How does a protein grip a surface where greasy, aromatic and charged side chains lie side by side? It has to cover the nonpolar patches without stranding the polar groups among them. That is the problem posed by this largely β-stranded site on an interleukin-17C-like protein from Atheriniformes fish. Our binder is a nanobody with three variable loops, CDR1 to CDR3. Nothing here was measured: all structures and binding effects are computed predictions.

The target: MRTCDQLKESRDTCEQAVDDVLKGEKNETNLRSLSPWEYCIDRDVGRFPTDISIARCLCQGCVTDQSNNMDYNSVPVCGQMMVLWRKKCPQNPDKYVVRKYFISVPVGCTCVRPGYTSSHK

The starting nanobody: QVKLEESGGGLVQAGRSLRLSCAASEHTISYPIYGWFRQAPGKERESVAVIDLGGGDISYADSVKGRFTISRDNAKKTLYLQMNSLKPEDTAVYYCAAKNPFDDDNPSWGQGTQVTVSS

The predicted pose of the binder on its target:
Amino acid sequence: MRTCDQLKESRDTCEQAVDDVLKGEKNETNLRSLSPWEYCIDRDVGRFPTDISIARCLCQGCVTDQSNNMDYNSVPVCGQMMVLWRKKCPQNPDKYVVRKYFISVPVGCTCVRPGYTSSHK
Amino acid sequence: QVKLEESGGGLVQAGRSLRLSCAASEHTISYPIYGWFRQAPGKERESVAVIDLGGGDISYADSVKGRFTISRDNAKKTLYLQMNSLKPEDTAVYYCAAKNPFDDDNPSWGQGTQVTVSS
């Protein structure tokens, strides 16, 4: 599995995902979804766990009929995950300061209707 | 690191509105705190609005409360600043920033977008 920095979004990636969904030959849920996604590793050496698998939506729209239909949006579905952040003490480099934090981790994608002119969620 | 790109700045008359956008090049869960900052000529950069995506907390500078709204479009990975009832004192270069909650000294900054509010 590649790191997220090594992956780049492209139109070709979405087109391949659309083709995979329409052929129906893949077994993995992320490649059968109408809002297909891929996984990549988010790596942070100051975090425990250092490596976290996250989802990236492969298309901006959703697969309907035979195309990426831009009348809909693929959006990430997020879960909460506790992590520990650490940083060396400036005054004592042999010691660390550690803090607990909850992050929002994309674990897949879902298809939604576009939001309209609203300044709040 | 997160690459940030601001847009939506410009010249606008007092009392009018602008919406700034900040596009992130990719999602990174290591930088869950996003904010808008501004710097007027001869002044220090100041915080305008901050959102913590981990907990959903939002804060505003007193000078913009009730007039400015920070929001995010999850589908487009875009952060917005809606600026209503603009005043000449809002004139500044506006910057988008992303932060790790434990490392306040190393935010990722955008290049900035100029907002000029005329009388």

Numbering runs sequentially along each chain, not by an antibody scheme. Mutations are always in the binder, and each variant is built on and compared with the template, the best design so far.

Q: What happens when the starting design receives Ile29Leu, Gly55Ser and Asn100Lys?

A: The calculation favors this variant, which becomes the template. In CDR1, Leu29 keeps isoleucine's packing on target Asp42, Ile52, Ile54 and Ile103, adding Val105 and a backbone hydrogen bond to Asp42. In CDR3, Lys100 trades packing on target Trp85 for a salt bridge with Asp44. Ser55, in CDR2, finds no steady partner, and binder Ser30 releases target Arg47. Better nonpolar fit and charge pairing may both contribute.

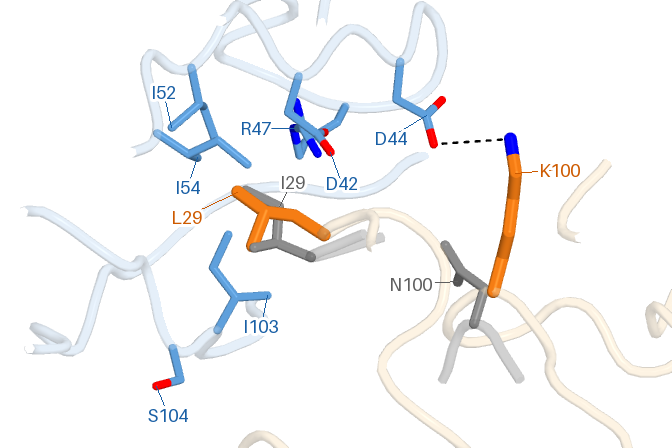
Ile29Leu and Asn100Lys near target Asp42, Asp44 and Ile54, with old side chains gray, new ones orange and target residues blue. Dashes in these pictures mark polar contacts in a single prediction; the text counts only contacts that most of the models share.

Q: What about Asp52Glu, Asp57Ser and Phe102Leu?

A: They are favored, and all carry forward. Binder Asp52 hydrogen-bonded to target Tyr101; the longer glutamate instead reaches the backbone of target Phe102. Binder Gly54 now pairs backbone to backbone with that residue, and Ser55 packs on it. In CDR3, leucine keeps phenylalanine's contacts with target Trp85, Lys87 and Arg99, also touches Arg86 and Val97, and makes a backbone hydrogen bond to Tyr101. Position 57 stays clear. Anchoring CDR2 plausibly helps, though no mutation is isolated.

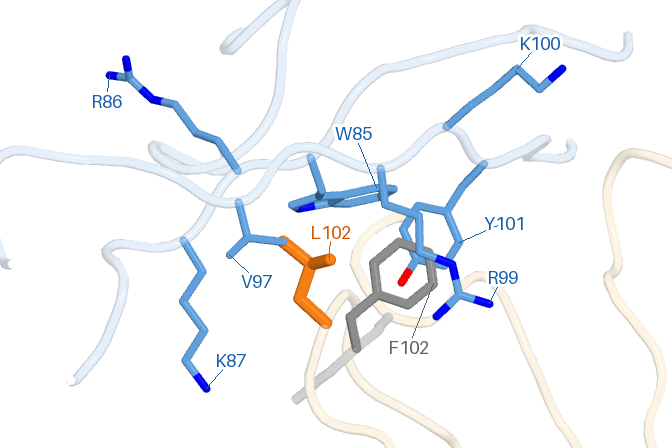
Phe102Leu among target Trp85, Lys87, Val97 and Arg99.

Q: How do Leu29Gly, Ser30Asn and Asp104Tyr fare?

A: The calculation strongly disfavors them and finds no reliable binding arrangement. Glycine removes the side chain that covered the target's isoleucines, tyrosine cannot keep Asp104's salt bridge to target Arg99, and Ser30's hydrogen bond to target Asp44 is put at risk.

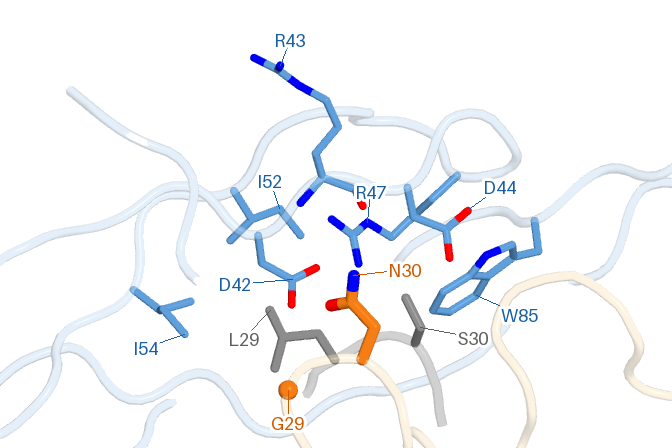
Leu29Gly and Ser30Asn overlaid on the template's pose, near target Asp42, Asp44 and Ile54.

Q: Suppose we make Gly54Ser, Ser55Gly and Leu102Phe?

A: This variant is heavily disfavored. Phenylalanine still packs around target Trp85, but the binder shifts. Ser54 touches target Tyr101 and Phe102 and hydrogen-bonds to the latter, yet glycine's backbone pairing is gone. Glu52 and position 55 both lose target Phe102, which suggests that CDR2 has been unseated.

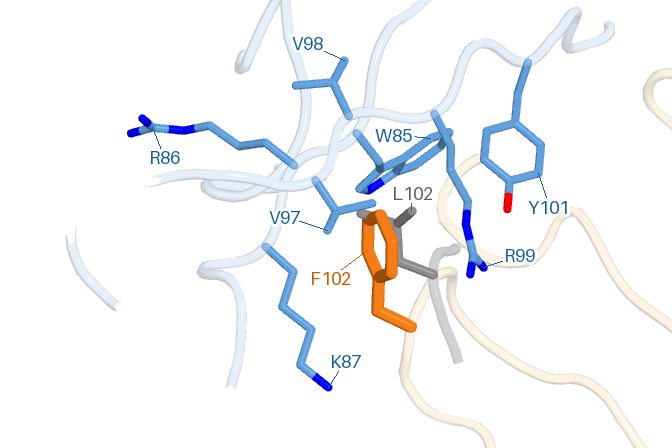
Leu102Phe beside target Trp85, Val97 and Arg99.

Q: What do Pro101Val and Asp104Phe do in CDR3?

A: They are strongly disfavored, and the binder's placement becomes uncertain. Proline lay against target Trp85 and Tyr101; valine is also nonpolar but lacks the ring that restrains the backbone. Phenylalanine, meanwhile, has no charge to offer target Arg99.

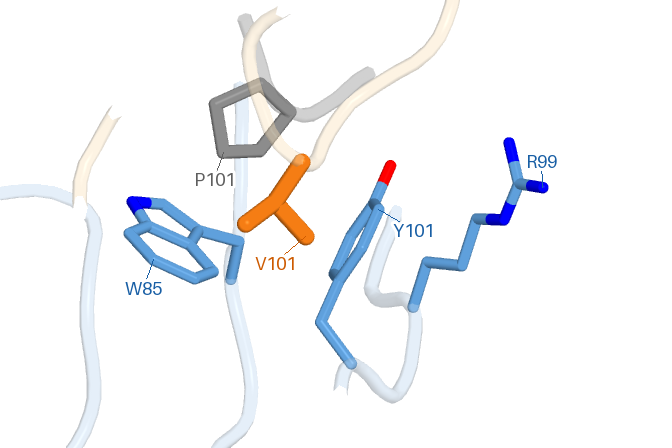
Pro101Val overlaid on the template's pose, by target Trp85 and Tyr101.

Q: And Ser30Thr, Ser55Asn and Leu102Ile?

A: The calculation disfavors them. The binder shifts, and Thr30 hydrogen-bonds to target Asp42 instead of Asp44. Asn55 only grazes target Phe102. Ile102 merely brushes target Arg86, giving up leucine's broad packing. Isoleucine branches closer to the backbone, so shape may matter here as much as greasiness.

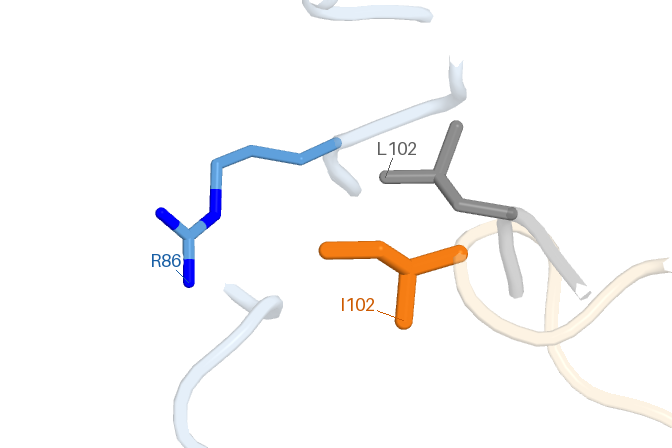
Leu102Ile near target Arg86, with the old binder overlaid on the new pose.

Q: What follows from Pro32Val, Ser55Thr and Pro101Leu?

A: A strongly disfavored variant that docks differently. Both prolines packed on target Trp85 and Tyr101. Now Val32 and Thr55 lack steady contacts, and Leu101 just skims target Ile54. The compact proline rings may suit those aromatic faces especially well.

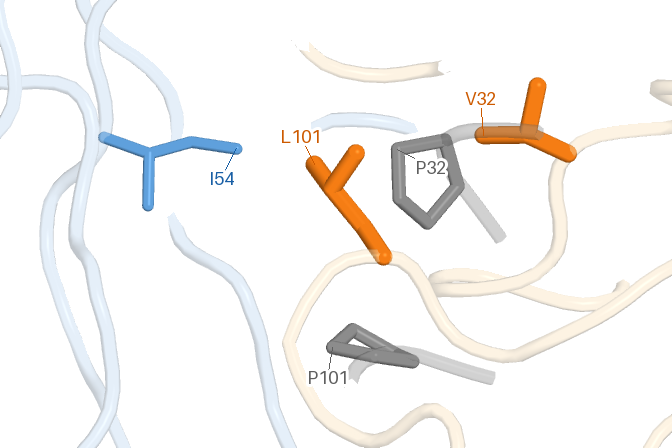
Pro101Leu and Pro32Val with target Ile54, the old binder overlaid on the new pose.

Q: What if we combine Pro32Arg, Gly54Pro and Pro101Leu?

A: The combination is heavily disfavored, with no dependable pose. Both prolines again leave target Trp85 and Tyr101, while proline at 54 lacks the amide hydrogen and flexibility that glycine had beside target Gln80 and Phe102.

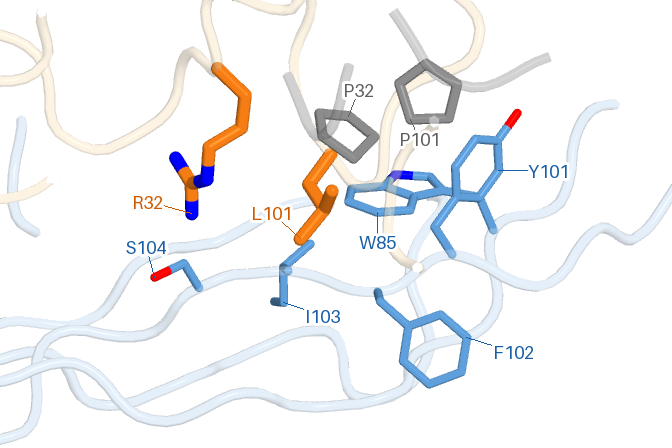
Pro32Arg and Pro101Leu overlaid on the template's pose, near target Trp85 and Tyr101.

Q: Where do Leu29Ile, Glu52Asp and Leu53Trp lead?

A: To a variant the calculation strongly disfavors. Ile29 loses target Ile54 and the backbone bond to Asp42. Asp52 no longer reaches target Phe102, and Gly54 and Ser55 lose it too, so glutamate's extra carbon may matter. Trp53, like leucine, hardly touches the target. New hydrogen bonds from Ser30 evidently do not compensate.

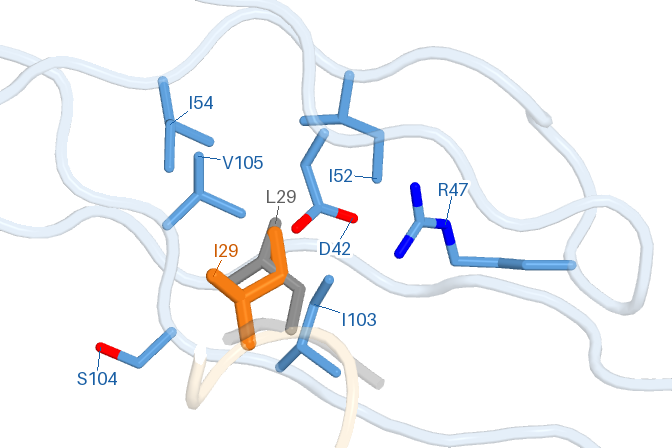
Leu29Ile near target Asp42, Ile52, Ile54 and Ile103.

Q: How does the calculation judge Leu29Met, Ser30Leu and Ser55Gly?

A: It disfavors them by a wide margin. In a shifted pose, Leu30 abandons serine's hydrogen bond and takes over much of the nonpolar patch, leaving Met29 just brushing target Ser104. Gly55 and Glu52 lose target Phe102. Filling the patch from the neighboring position may pull CDR2 out of place.

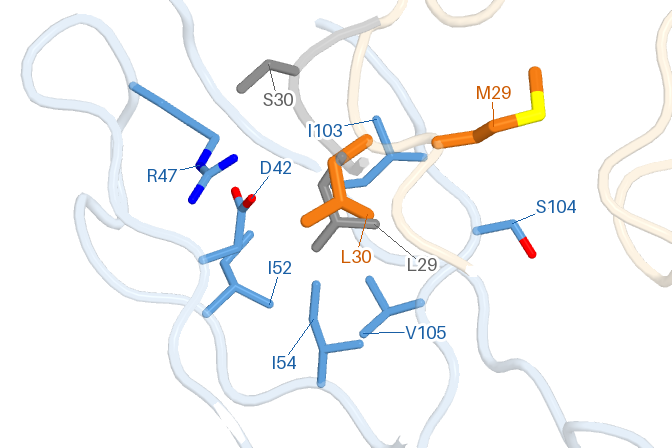
Ser30Leu and Leu29Met near target Asp42, Ile54 and Ile103.

Q: What of Glu52Leu with Gly54Ala?

A: The pair is strongly disfavored, and no convincing complex emerges. Leucine's side chain cannot replace glutamate's hydrogen bond to the backbone of target Phe102, and alanine's methyl may crowd the close approach that glycine allowed.

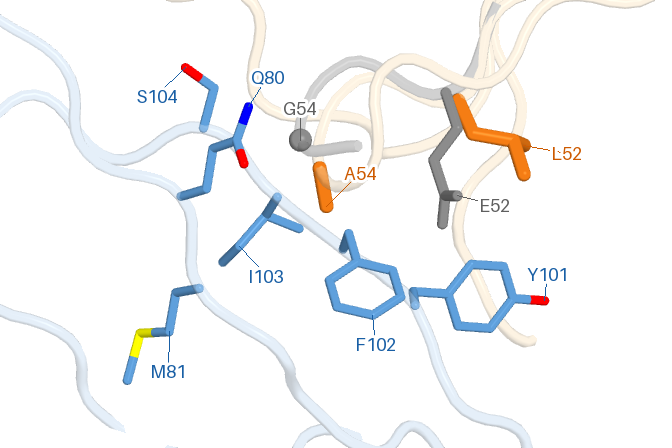
Gly54Ala and Glu52Leu overlaid on the template's pose, by target Gln80 and Phe102.

Q: Do Ser30Gly, Pro32Leu and Ser55Lys change the picture?

A: They leave the design heavily disfavored, and the binder moves. Gly30 has no hydroxyl for target Asp44, Leu32 keeps target Tyr101 but loses Trp85, and Lys55 gives up target Phe102. Leu29 also slips off target Ile52 and Ile54, and polar contacts gained elsewhere appear insufficient.

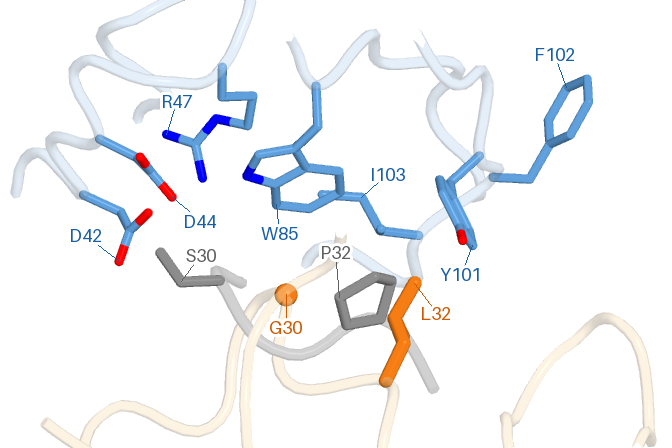
Pro32Leu and Ser30Gly near target Asp44, Trp85 and Tyr101.

Q: What comes of Thr28Lys, Gly54Trp and Pro101Trp?

A: The calculation strongly disfavors the result, which binds in another orientation. Trp54 leaves target Gln80 and Phe102 for Cys4, Ile54 and Arg56, and Trp101 leaves the aromatic pair for target Ile54 and Pro106. Position 28 remains marginal. The large rings probably cannot fit the original arrangement.

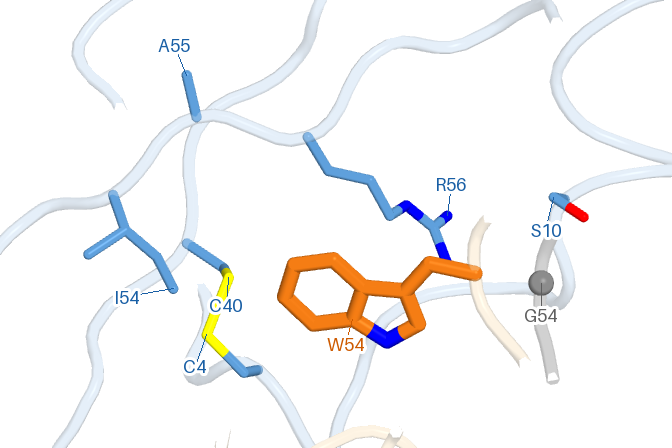
Gly54Trp near target Cys4, Ile54 and Arg56, with the old binder overlaid on the new pose.

Q: And if we try Ser30Asn, Gly54Asn and Leu102Tyr?

A: This variant is also heavily disfavored, without a trustworthy pose. Asn54 adds bulk where the backbones met, Tyr102 puts a hydroxyl-bearing ring where leucine nestled against target Trp85 and Val97, and Asn30 alters the partner of target Asp44. We cannot tell which matters most.

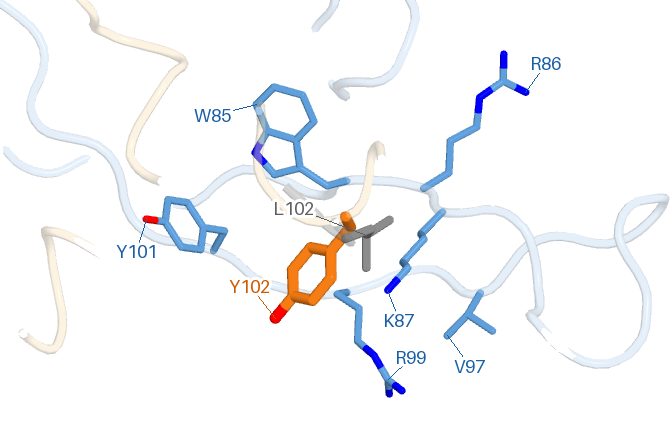
Leu102Tyr among target Trp85, Val97 and Arg99.

Q: What happens with Ser30His and Leu53Trp?

A: The calculation favors the pair, giving a new template. Where serine bonded to target Asp44, histidine, able to donate and accept hydrogen bonds, engages Asp42 and the backbone of Arg43. Framework Asn74 gains target Cys78 and Ser104, although Leu29 loses some contacts and Asp104 its salt bridge. Trp53 remains at the fringe, so histidine is the likelier contributor, but it is not tested alone.

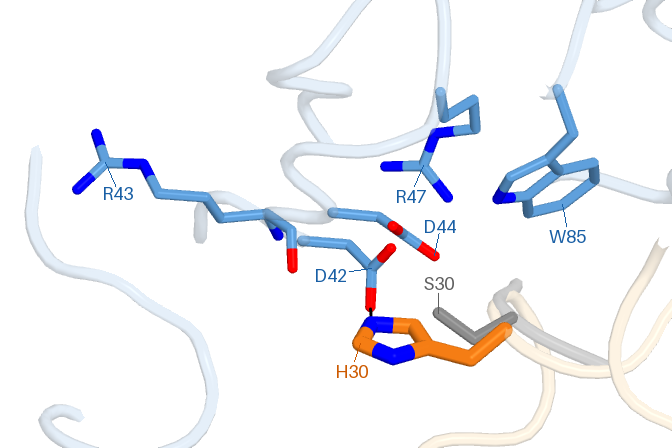
Ser30His beside target Asp42, Arg43 and Asp44.

Q: How about His27Arg and His30Ile?

A: They are strongly disfavored. Arg27 turns a glancing contact into salt bridges with target Asp5 and Asp42. But Ile30 exchanges histidine's hydrogen bonds for the nonpolar patch, the binder shifts, Leu29 loses target Ile54, and Glu52 loses its backbone partner. As with Leu30, a greasy side chain here seems to compete with position 29.

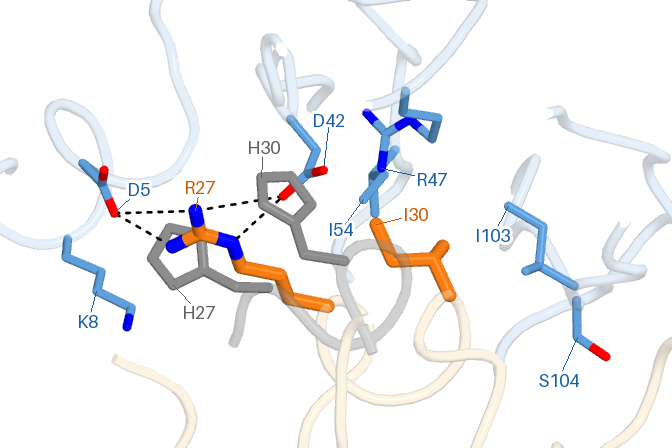
His30Ile and His27Arg near target Asp5, Asp42 and Ile54, with the old binder overlaid on the new pose.

Q: What do Trp53Leu, Ser55Tyr and Pro101Met bring?

A: A heavily disfavored variant whose docking is uncertain. Earlier templates accommodated Leu53, so suspicion falls on tyrosine crowding target Phe102, or on flexible methionine replacing proline against target Trp85 and Tyr101.

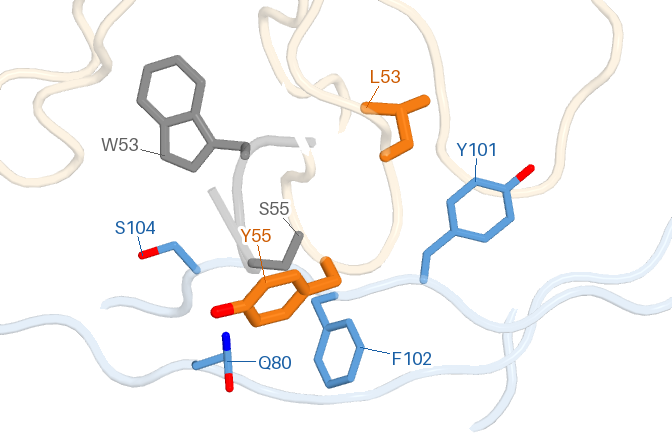
Ser55Tyr and Trp53Leu overlaid on the template's pose, near target Gln80 and Phe102.

Q: What is the effect of His27Lys and Ser55Ile?

A: The calculation disfavors them. Lys27 loses histidine's faint contact with target Asp5, while Ile55 packs on target Phe102 as serine did. These small differences do not explain the decline.

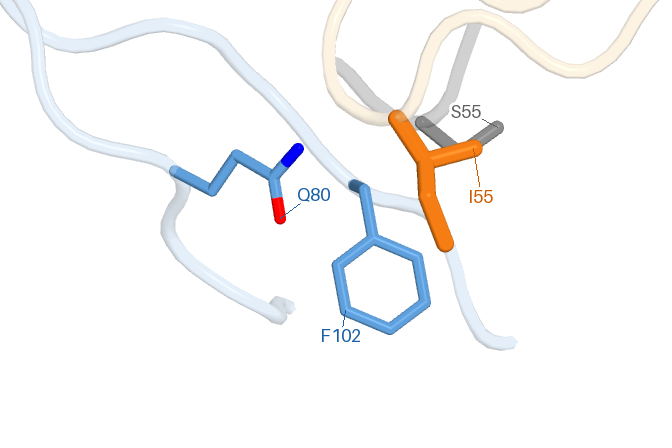
Ser55Ile beside target Gln80 and Phe102.

The best design overall therefore carries Ile29Leu, Ser30His, Asp52Glu, Leu53Trp, Gly55Ser, Asp57Ser, Asn100Lys and Phe102Leu. The calculation strongly favors it over the start and models its interface with confidence.

Its sequence: QVKLEESGGGLVQAGRSLRLSCAASEHTLHYPIYGWFRQAPGKERESVAVIEWGSGSISYADSVKGRFTISRDNAKKTLYLQMNSLKPEDTAVYYCAAKKPLDDDNPSWGQGTQVTVSS

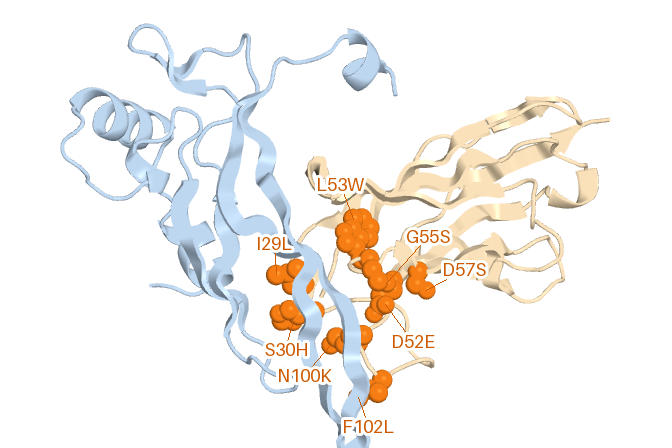
The whole final complex, target pale blue and binder pale orange, with side chains that differ from the start as orange spheres.

So what does this target want? Mutations came in groups, so preferences at single positions are inferences. In CDR1, the predictions favor leucine at 29 against target Asp42 and Ile54, beside a hydrogen-bonding histidine at 30. Target Trp85 and Tyr101 are best served by binder prolines at 32 and 101, with Ile33 assisting. Target Phe102 calls for the reach of glutamate at 52, glycine at 54 for backbone pairing, and a small serine at 55. Leucine at binder 102 suits the surface formed by target Trp85, Val97 and the neighboring basic side chains, while framework Asn74 and Ala75 extend the interface.

The predictions argue against replacing either proline, adding any side chain at 54, or making position 30 greasy. They also caution against chasing new salt bridges at the cost of this close packing and backbone hydrogen bonding.